# Reworking a minibinder against a bacterial thioesterase superfamily protein

The binder covered a patch of its target, a bacterial thioesterase superfamily protein, where strands lay alongside helices and loops. Hydrophobic side chains made up much of this surface, with polar and charged ones among them. All structures and binding effects described here were computed, not measured.

Target sequence: MSQSFVHISQVYFDELDALGVLHHTRYLIHLERAQQKFFESLLDVADFNPDRDEDIYVVVHGLESRFREPVRKPGLIAVTYWIERIRSCGVTMRFSIRDPQGGTVYCDGRRTVCKLSGETHRPTPWTDRFRRAMEATLEPLPQRQPAEALNAVH

Starting minibinder, 85 residues: SRERLRREAKEVIRKYTGPPKEPGGPENFELFINLPDLASGIEIIIEVIPKKPLSEETKRRIAEELKRLAKRVFPGARFIEVNVH

This is the structural model for those sequences.
């Protein structure tokens, strides 16, 4: 089971449309911000610099979304990502957007990004460091040690 | 481990938010812990969403205690961020 990443995002009143709900284009902004935080967590960096952190030069190749319940008030939302498939020059992530307290799912789907070369603007492979970090999220977490397992049997 | 951090983090936060209304009931907060890599150097991001507003001083105290806890559970952690909303 893939490890997931959770970003807590703030919805402001001015993001609600005339019907009193979060406009669907605003979901894309929250998804992008959360993806940047997710990549930062995988790269172990606190501040992106495109000149040094080549793996953040990405474009959205595909987005599939299913809107389930509207966001009807300002406040916090939880944007969750996990990796579904890694390609040499891209990655498909699953996401959900939900009420962090009530668990209502507002939106879920897939986001596919493609890494580009800053020089040629064509697809280019992930660095080995980033690819390995992404691959690590696909592996099960280490099982607890045998001593802990023996204690749990009681 | 992840399970220990989650369990002990709840105990820390509970000191400030109080226990569940009913035994075994939902906490007075939501807790999300991001642990993307346990083997190569742990980045730990903890998000706490209290159900009732907390003072800035209380938020700071929780964040400090959770940072210390995370470092105790994962001494090799390279980066620990705690956000108390």
């Amino acid at each position: 089971m893939s490890q997931s990443f959770v970003h807590i995002s703030q919805v402001y009143f001015d993001e609600l449309d005339a019907l009193g709900v979060l406009h669907h284009t605003r979901y894309l902004i929250h998804l992008e911000r959360a993806q940047q935080k997710f990549f930062e967590s995988l790269l172990d960096v606190a501040d992106f610099n495109p000149d040094r952190d080549e793996d953040i030069y990405v474009v959205v190749h595909g987005l599939e979304s299913r809107f389930r319940e509207p966001v009807r008030k300002p406040g916090l939302i939880a944007v969750t990502y996990w990796i579904e498939r890694i390609r040499s020059c891209g990655v498909t992530m699953r996401f959900s957007i939900r009420d962090p307290q009530g668990g209502t799912v507002y939106c879920d789907g897939r986001r596919t990004v493609c890494k580009l070369s800053g020089e040629t603007h064509r697809p280019t492979p992930w660095t080995d460091r980033f690819r390995r970090a992404m691959e690590a999220t696909l592996e099960p977490l280490p099982q607890r040690q045998p001593a802990e397992a023996l204690n749990a049997v009681h | 481990s992840r399970e220990r951090l989650r369990r002990e983090a709840k105990e820390v936060i509970r000191k400030y938010t109080g226990p569940p209304k009913e035994p075994g009931g939902p906490e007075n907060f939501e807790l999300f812990i991001n642990l993307p890599d346990l083997a190569s150097g742990i980045e730990i991001i903890i998000e706490v969403i209290p159900k009732k507003p907390l003072s800035e001083e209380t938020k700071r105290r929780i964040a400090e205690e959770l940072k210390r806890l995370a470092k105790r559970v994962f001494p090799g952690a390279r980066f620990i961020e705690v956000n108390v909303h």

Each mutant was made from the incumbent, the best design up to that point, and compared with it. Swaps were carried forward only when their mutant became the incumbent.

## 1. I49→V + F79→S

I49→V + F79→S ranked higher than the start and became the incumbent. On the binder's second strand, valine kept isoleucine's packing against target I8, L76, P100 and Q101. Position 79, on the third strand, had no lasting target contact before or after. The contacts did not explain the gain, and neither swap could be credited alone.

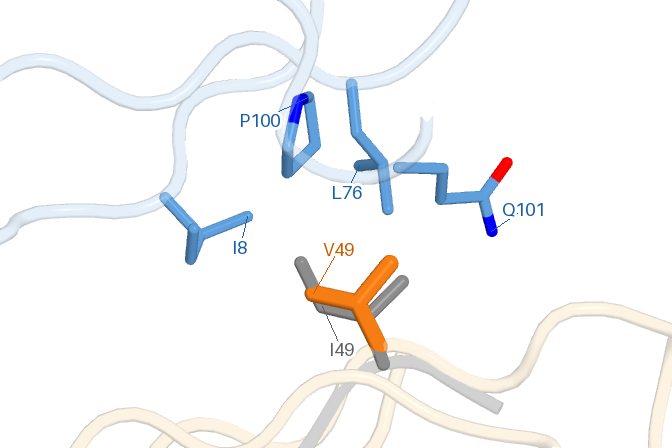
I49→V beside target I8, L76, P100 and Q101, with the old side chain gray, the new one orange and target residues blue. Throughout, dashed lines are the polar contacts of just the one model drawn; only those that persist from model to model count as bonds in the text.

## 2. H85→N

H85→N made a far poorer predicted binder. The histidine at the binder's C-terminus had rested on target I8 and L76, whereas the mutant could not be placed reliably on the target. A small polar amide may have covered those hydrophobic residues less well than a ring.

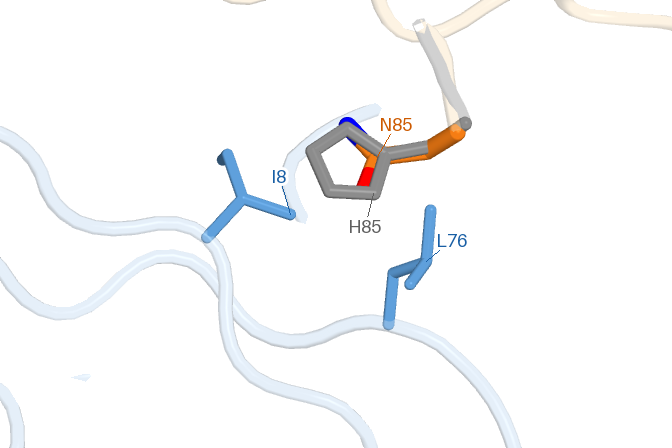
H85→N, laid onto the earlier design's pose, with target I8 and L76.

## 3. E81→W

With E81→W, the modelled interaction got much weaker. The glutamate, on the binder's third strand, had formed a salt bridge with target K37, and no dependable binding arrangement emerged with tryptophan. Lost charge, added bulk or both could have been responsible.

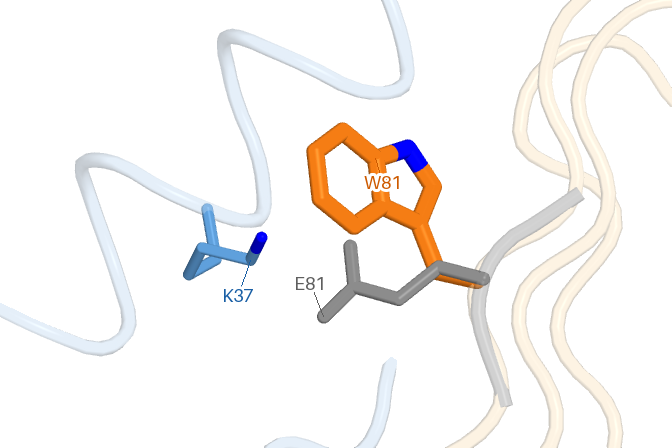
E81→W, laid onto the earlier design's pose, with target K37.

## 4. L38→F

L38→F ranked lower. In the incumbent, this loop leucine had no consistent target contact, while phenylalanine reached target S41 and L42. The added packing did not account for the decline, though the larger ring may have fitted the loop awkwardly.

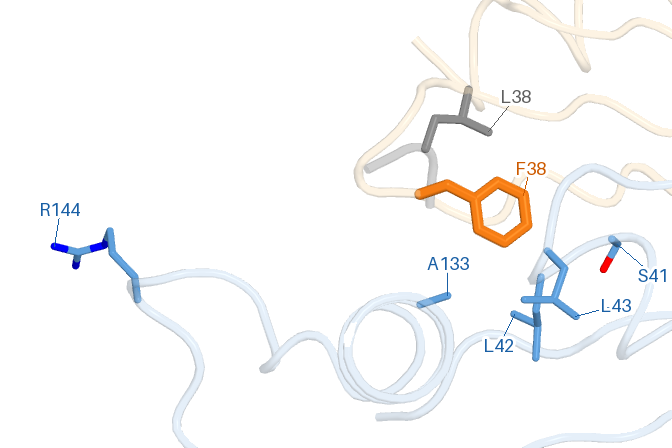
L38→F near target S41, L42, L43, A133 and R144.

## 5. P36→F

P36→F was predicted to strengthen binding and was carried forward. Proline, on the binder's first strand, had met only target S41; phenylalanine lay against target Q3, F5, F38, L42 and T137. Binder N34 also gained packing with target V6, and binder L38 with target L42 and A133, while binder I45 left target F5. The ring probably filled a hydrophobic space between the target's strand and helix.

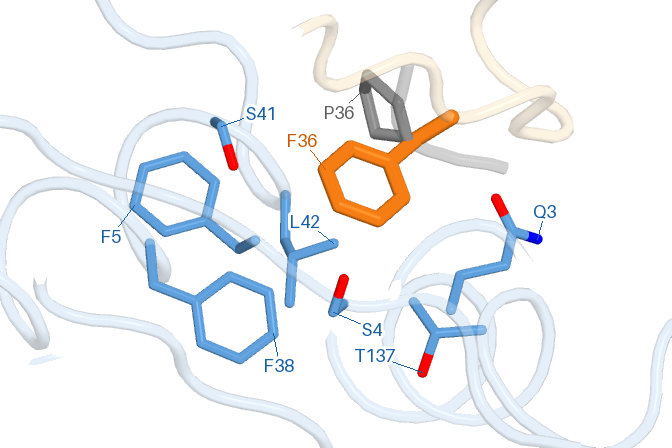
P36→F among target Q3, F5, F38, S41, L42 and T137.

## 6. F36→L

F36→L gave a poorer predicted binder. Leucine touched only target S41, as proline had, and binder I45 returned to target F5. Being hydrophobic was apparently not enough without the reach and flat face of the ring.

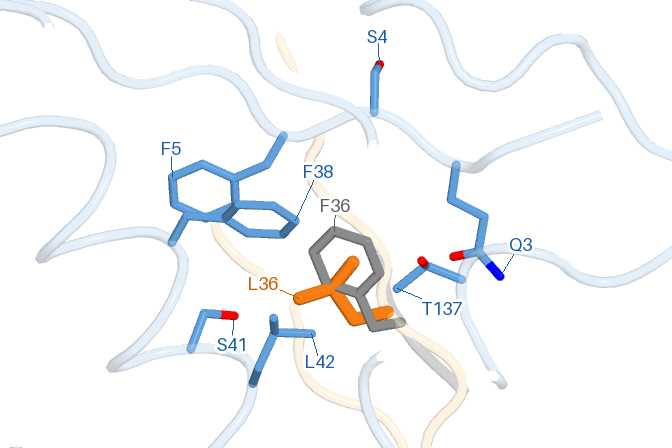
F36→L among target Q3, F5, F38, S41, L42 and T137.

## 7. F36→Y + S79→T

F36→Y + S79→T ranked far lower. Tyrosine stayed against target F5, L42 and T137 and hydrogen-bonded to the target's S4 backbone, but gave up target Q3 and F38. Binder N34 also stopped packing on target V6. Threonine hydrogen-bonded to target D44, which serine had only grazed. The tyrosine hydroxyl may have drawn the ring out of its hydrophobic seat, although the swaps were not tested separately.

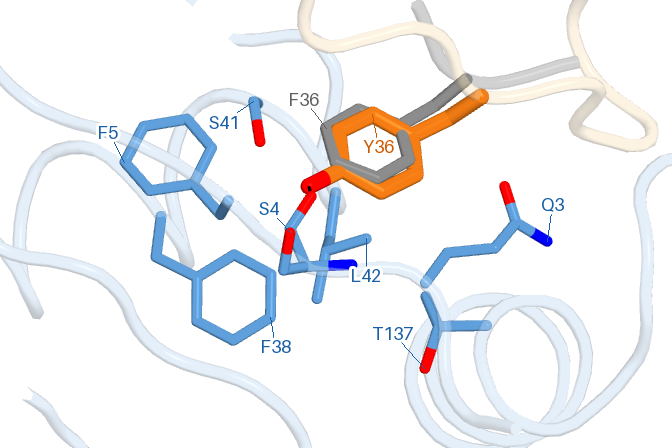
F36→Y with target S4, F5, F38, L42 and T137.

## 8. L35→P + E47→N

L35→P + E47→N was predicted to weaken binding greatly. Binder position 35 still just brushed target Q3, and position 47, on the second strand, still leaned on target I8. Binder I45 regained target F5, while binder V49 lost target L76. Proline lacks a backbone NH and may have disturbed the first strand, but removing the glutamate could also have mattered.

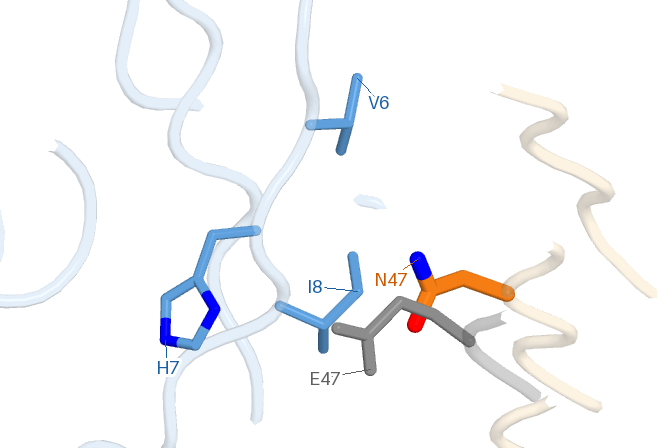
E47→N beside target V6, H7 and I8.

## 9. H85→F

The H85→F mutant ranked far lower. Histidine's packing on target I8 and L76 again gave way to an uncertain placement of the binder. Since neither an amide nor a nonpolar ring could stand in for it, the position may have needed ring shape and polarity together.

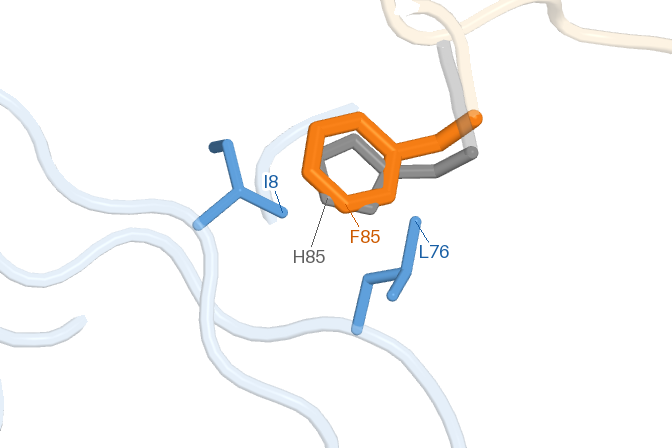
H85→F with target I8 and L76.

## 10. E43→K

The modelled interaction got stronger with E43→K, and this mutant became the incumbent. Glutamate, on the binder's second strand, had held a negative charge close to target D44. Lysine instead formed a salt bridge with that aspartate and packed against target S41. Binder L38 and S40 also engaged target D44, and binder F36 gained target S41, while target T137 and A133 slipped away from binder F36 and L38, respectively. Turning repulsion into attraction was the likeliest explanation.

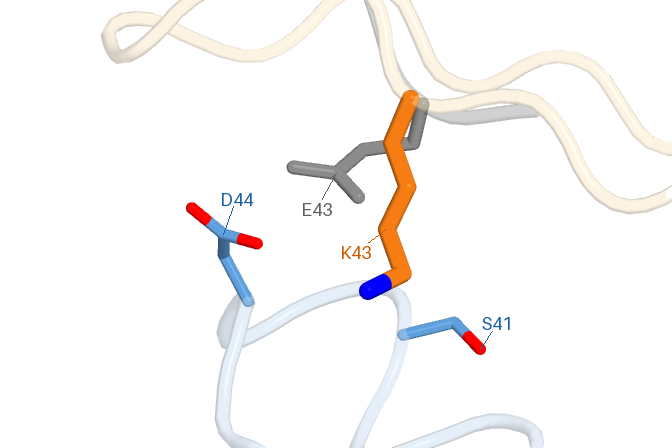
E43→K beside target S41 and D44.

## 11. E81→D

E81→D was predicted to weaken binding. Aspartate kept the negative charge but lost the salt bridge to target K37. Being one methylene shorter, it probably could not reach the lysine, a reminder that a charge helps most when well placed.

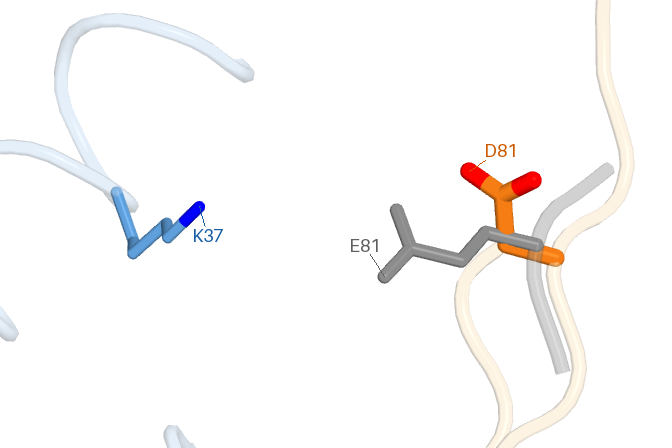
E81→D with target K37.

## 12. R2→H

R2→H ranked lower. Arginine, on the binder's first helix, had only skimmed target Q3, and histidine made no persistent contact. Binder F36 regained target T137, but the salt bridge from binder E81 to target K37 disappeared. With so little changed locally, the cost may have been indirect.

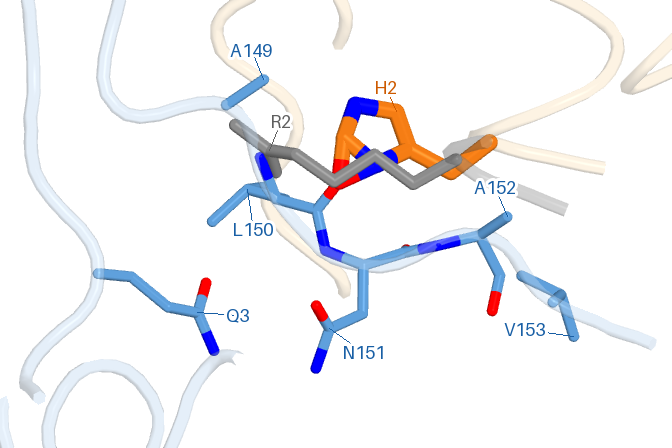
R2→H with target Q3 and A149 through V153.

## 13. N34→V

N34→V produced a much poorer predicted binder. Asparagine, on the binder's first strand, had packed on target F5 and hydrogen-bonded to the backbone of target V6. Valine touched both residues, but its side chain could not make that bond, which was plausibly the main cost. Among other shifts, binder L38 lost target D44, and binder E81 lost target K37.

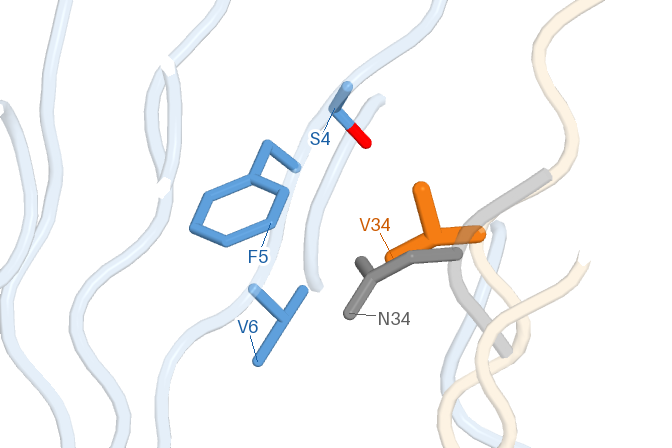
N34→V beside target S4, F5 and V6.

## 14. N34→L

With N34→L, the modelled interaction got far weaker. Leucine also packed against target F5 and V6 without the hydrogen bond, and the salt bridge to target K37 was again absent. Hydrophobic side chains of different shapes had fared alike, suggesting that the target backbone here needed a polar partner.

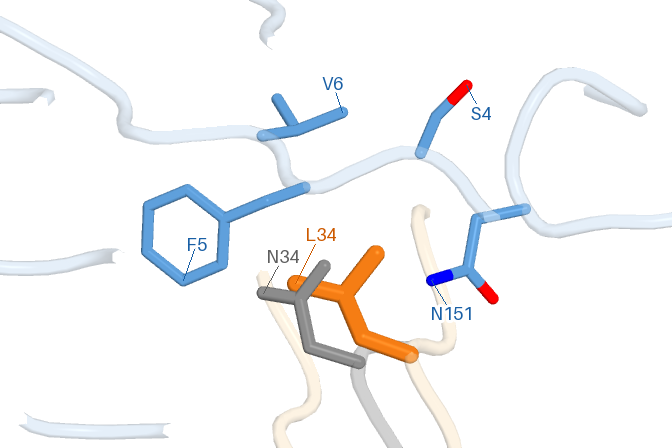
N34→L with target S4, F5, V6 and N151.

## 15. F36→L + H85→Y

F36→L + H85→Y ranked lower. Leucine kept target S41 but surrendered target F5, F38 and L42, and binder S40 lost its hydrogen bond to target D44. Tyrosine, a ring with a polar group, preserved the packing on target I8 and L76. F36→L had already ranked lower alone and could have explained this result, leaving the tyrosine's own effect unresolved.

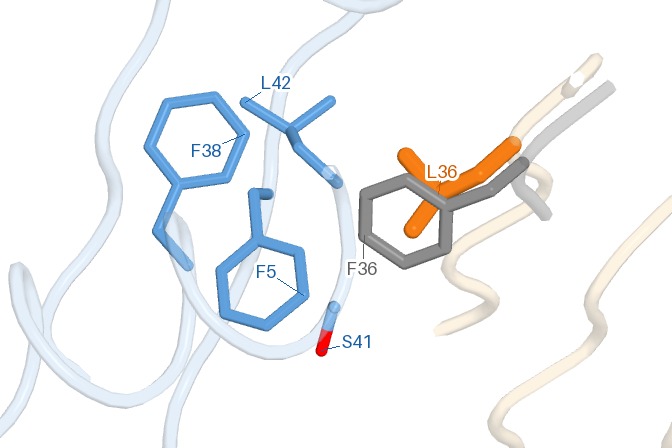
F36→L among target F5, F38, S41 and L42.

## 16. R4→Y + V49→L

The R4→Y + V49→L mutant was a poorer predicted binder. Position 4, on the binder's first helix, had no stable target contact in either form. Leucine retained target I8, L76 and P100 but lost target Q101. Valine's compact, strand-favoring shape may have fitted better, though an effect of the helix swap could not be excluded.

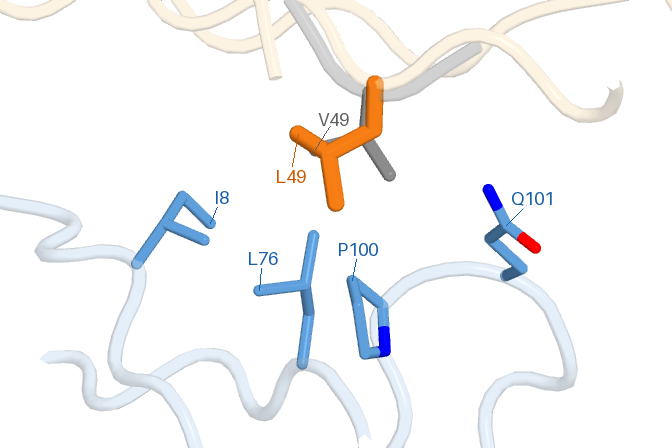
V49→L beside target I8, L76, P100 and Q101.

## 17. F32→L

F32→L was predicted to weaken binding sharply. Phenylalanine, on the binder's first strand, had spanned target V6, I8 and P100; leucine fell short of the proline. Binder E30 picked up target P100, but other contacts went, including the salt bridge to target K37. The broad ring seemed important for joining the target's strand and loop.

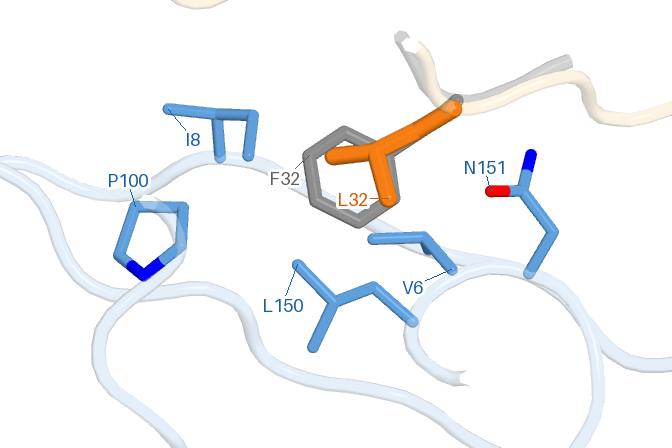
F32→L with target V6, I8, P100, L150 and N151.

## 18. R61→E

R61→E left the ranking essentially unchanged and was not kept. Neither residue, on the binder's second helix, held a contact with the target, which probably explained why even a charge reversal was tolerated.

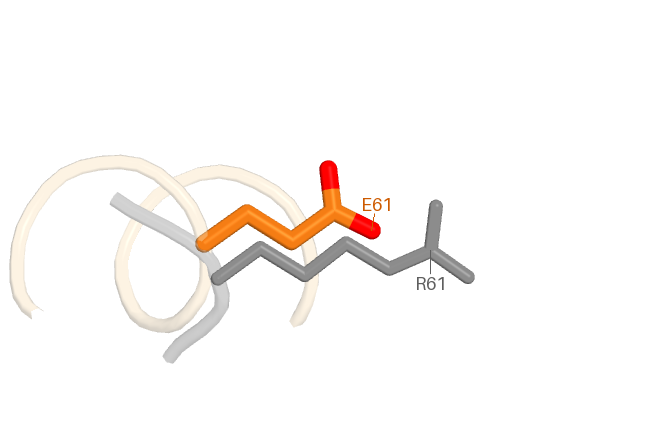
R61→E, with no target residue close enough to be drawn.

## 19. E30→A

E30→A ranked higher and became the incumbent. Glutamate, on the binder's first strand, had packed against target Q101; alanine kept that contact and added a backbone hydrogen bond. Around the same glutamine, binder V49 traded packing for a backbone hydrogen bond, binder P50 lost its own, and binder K51 came into contact. The smaller side chain may have let the target loop settle against the binder's backbone.

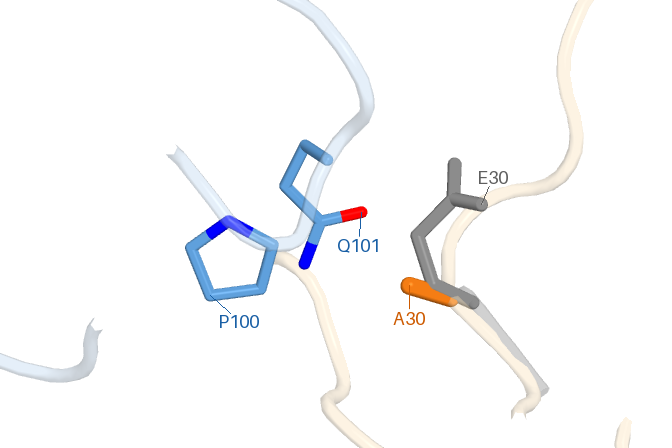
E30→A beside target P100 and Q101.

## The final design and what the target wants

The best design was mutant 19, which carried E30→A + P36→F + E43→K + I49→V + F79→S. It ranked far higher than the start, and its interface was predicted with confidence.

Final sequence: SRERLRREAKEVIRKYTGPPKEPGGPENFALFINLFDLASGIKIIIEVVPKKPLSEETKRRIAEELKRLAKRVFPGARSIEVNVH

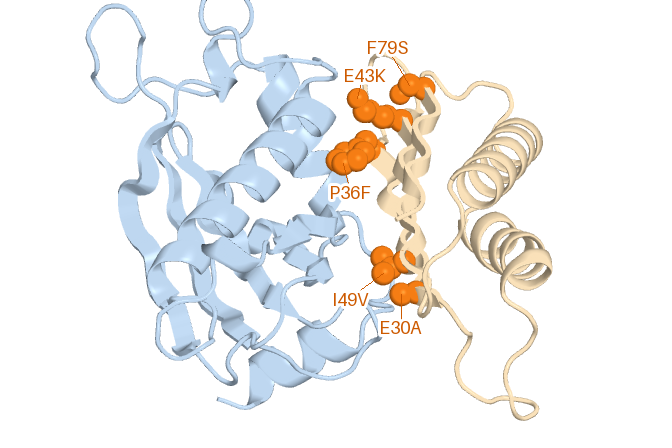
The final complex, with the target pale blue, the binder pale orange and side chains that differ from the start as orange spheres.

The predictions favored an interface built around the binder's first strand: phenylalanine at 32 over target V6, I8 and P100, asparagine at 34 bonded to the target backbone, and phenylalanine at 36 against target F5, F38 and L42. They also favored a small residue at binder position 30, beside target Q101, and histidine at 85, over target I8 and L76. Valine suited binder position 49, although it was never tested alone. Charges did best when complementary and within reach, with binder K43 facing target D44 and binder E81 facing target K37.

The predictions argued against leucine in place of either of those phenylalanines, hydrophobic replacements for binder N34, asparagine or phenylalanine at 85, an acid at 43, and a shorter or bulkier residue at 81. They also preferred binder R2 to histidine and L38 to phenylalanine. Extra contacts did not reliably make a better predicted binder; shape, polarity and charge appeared to need matching at each position.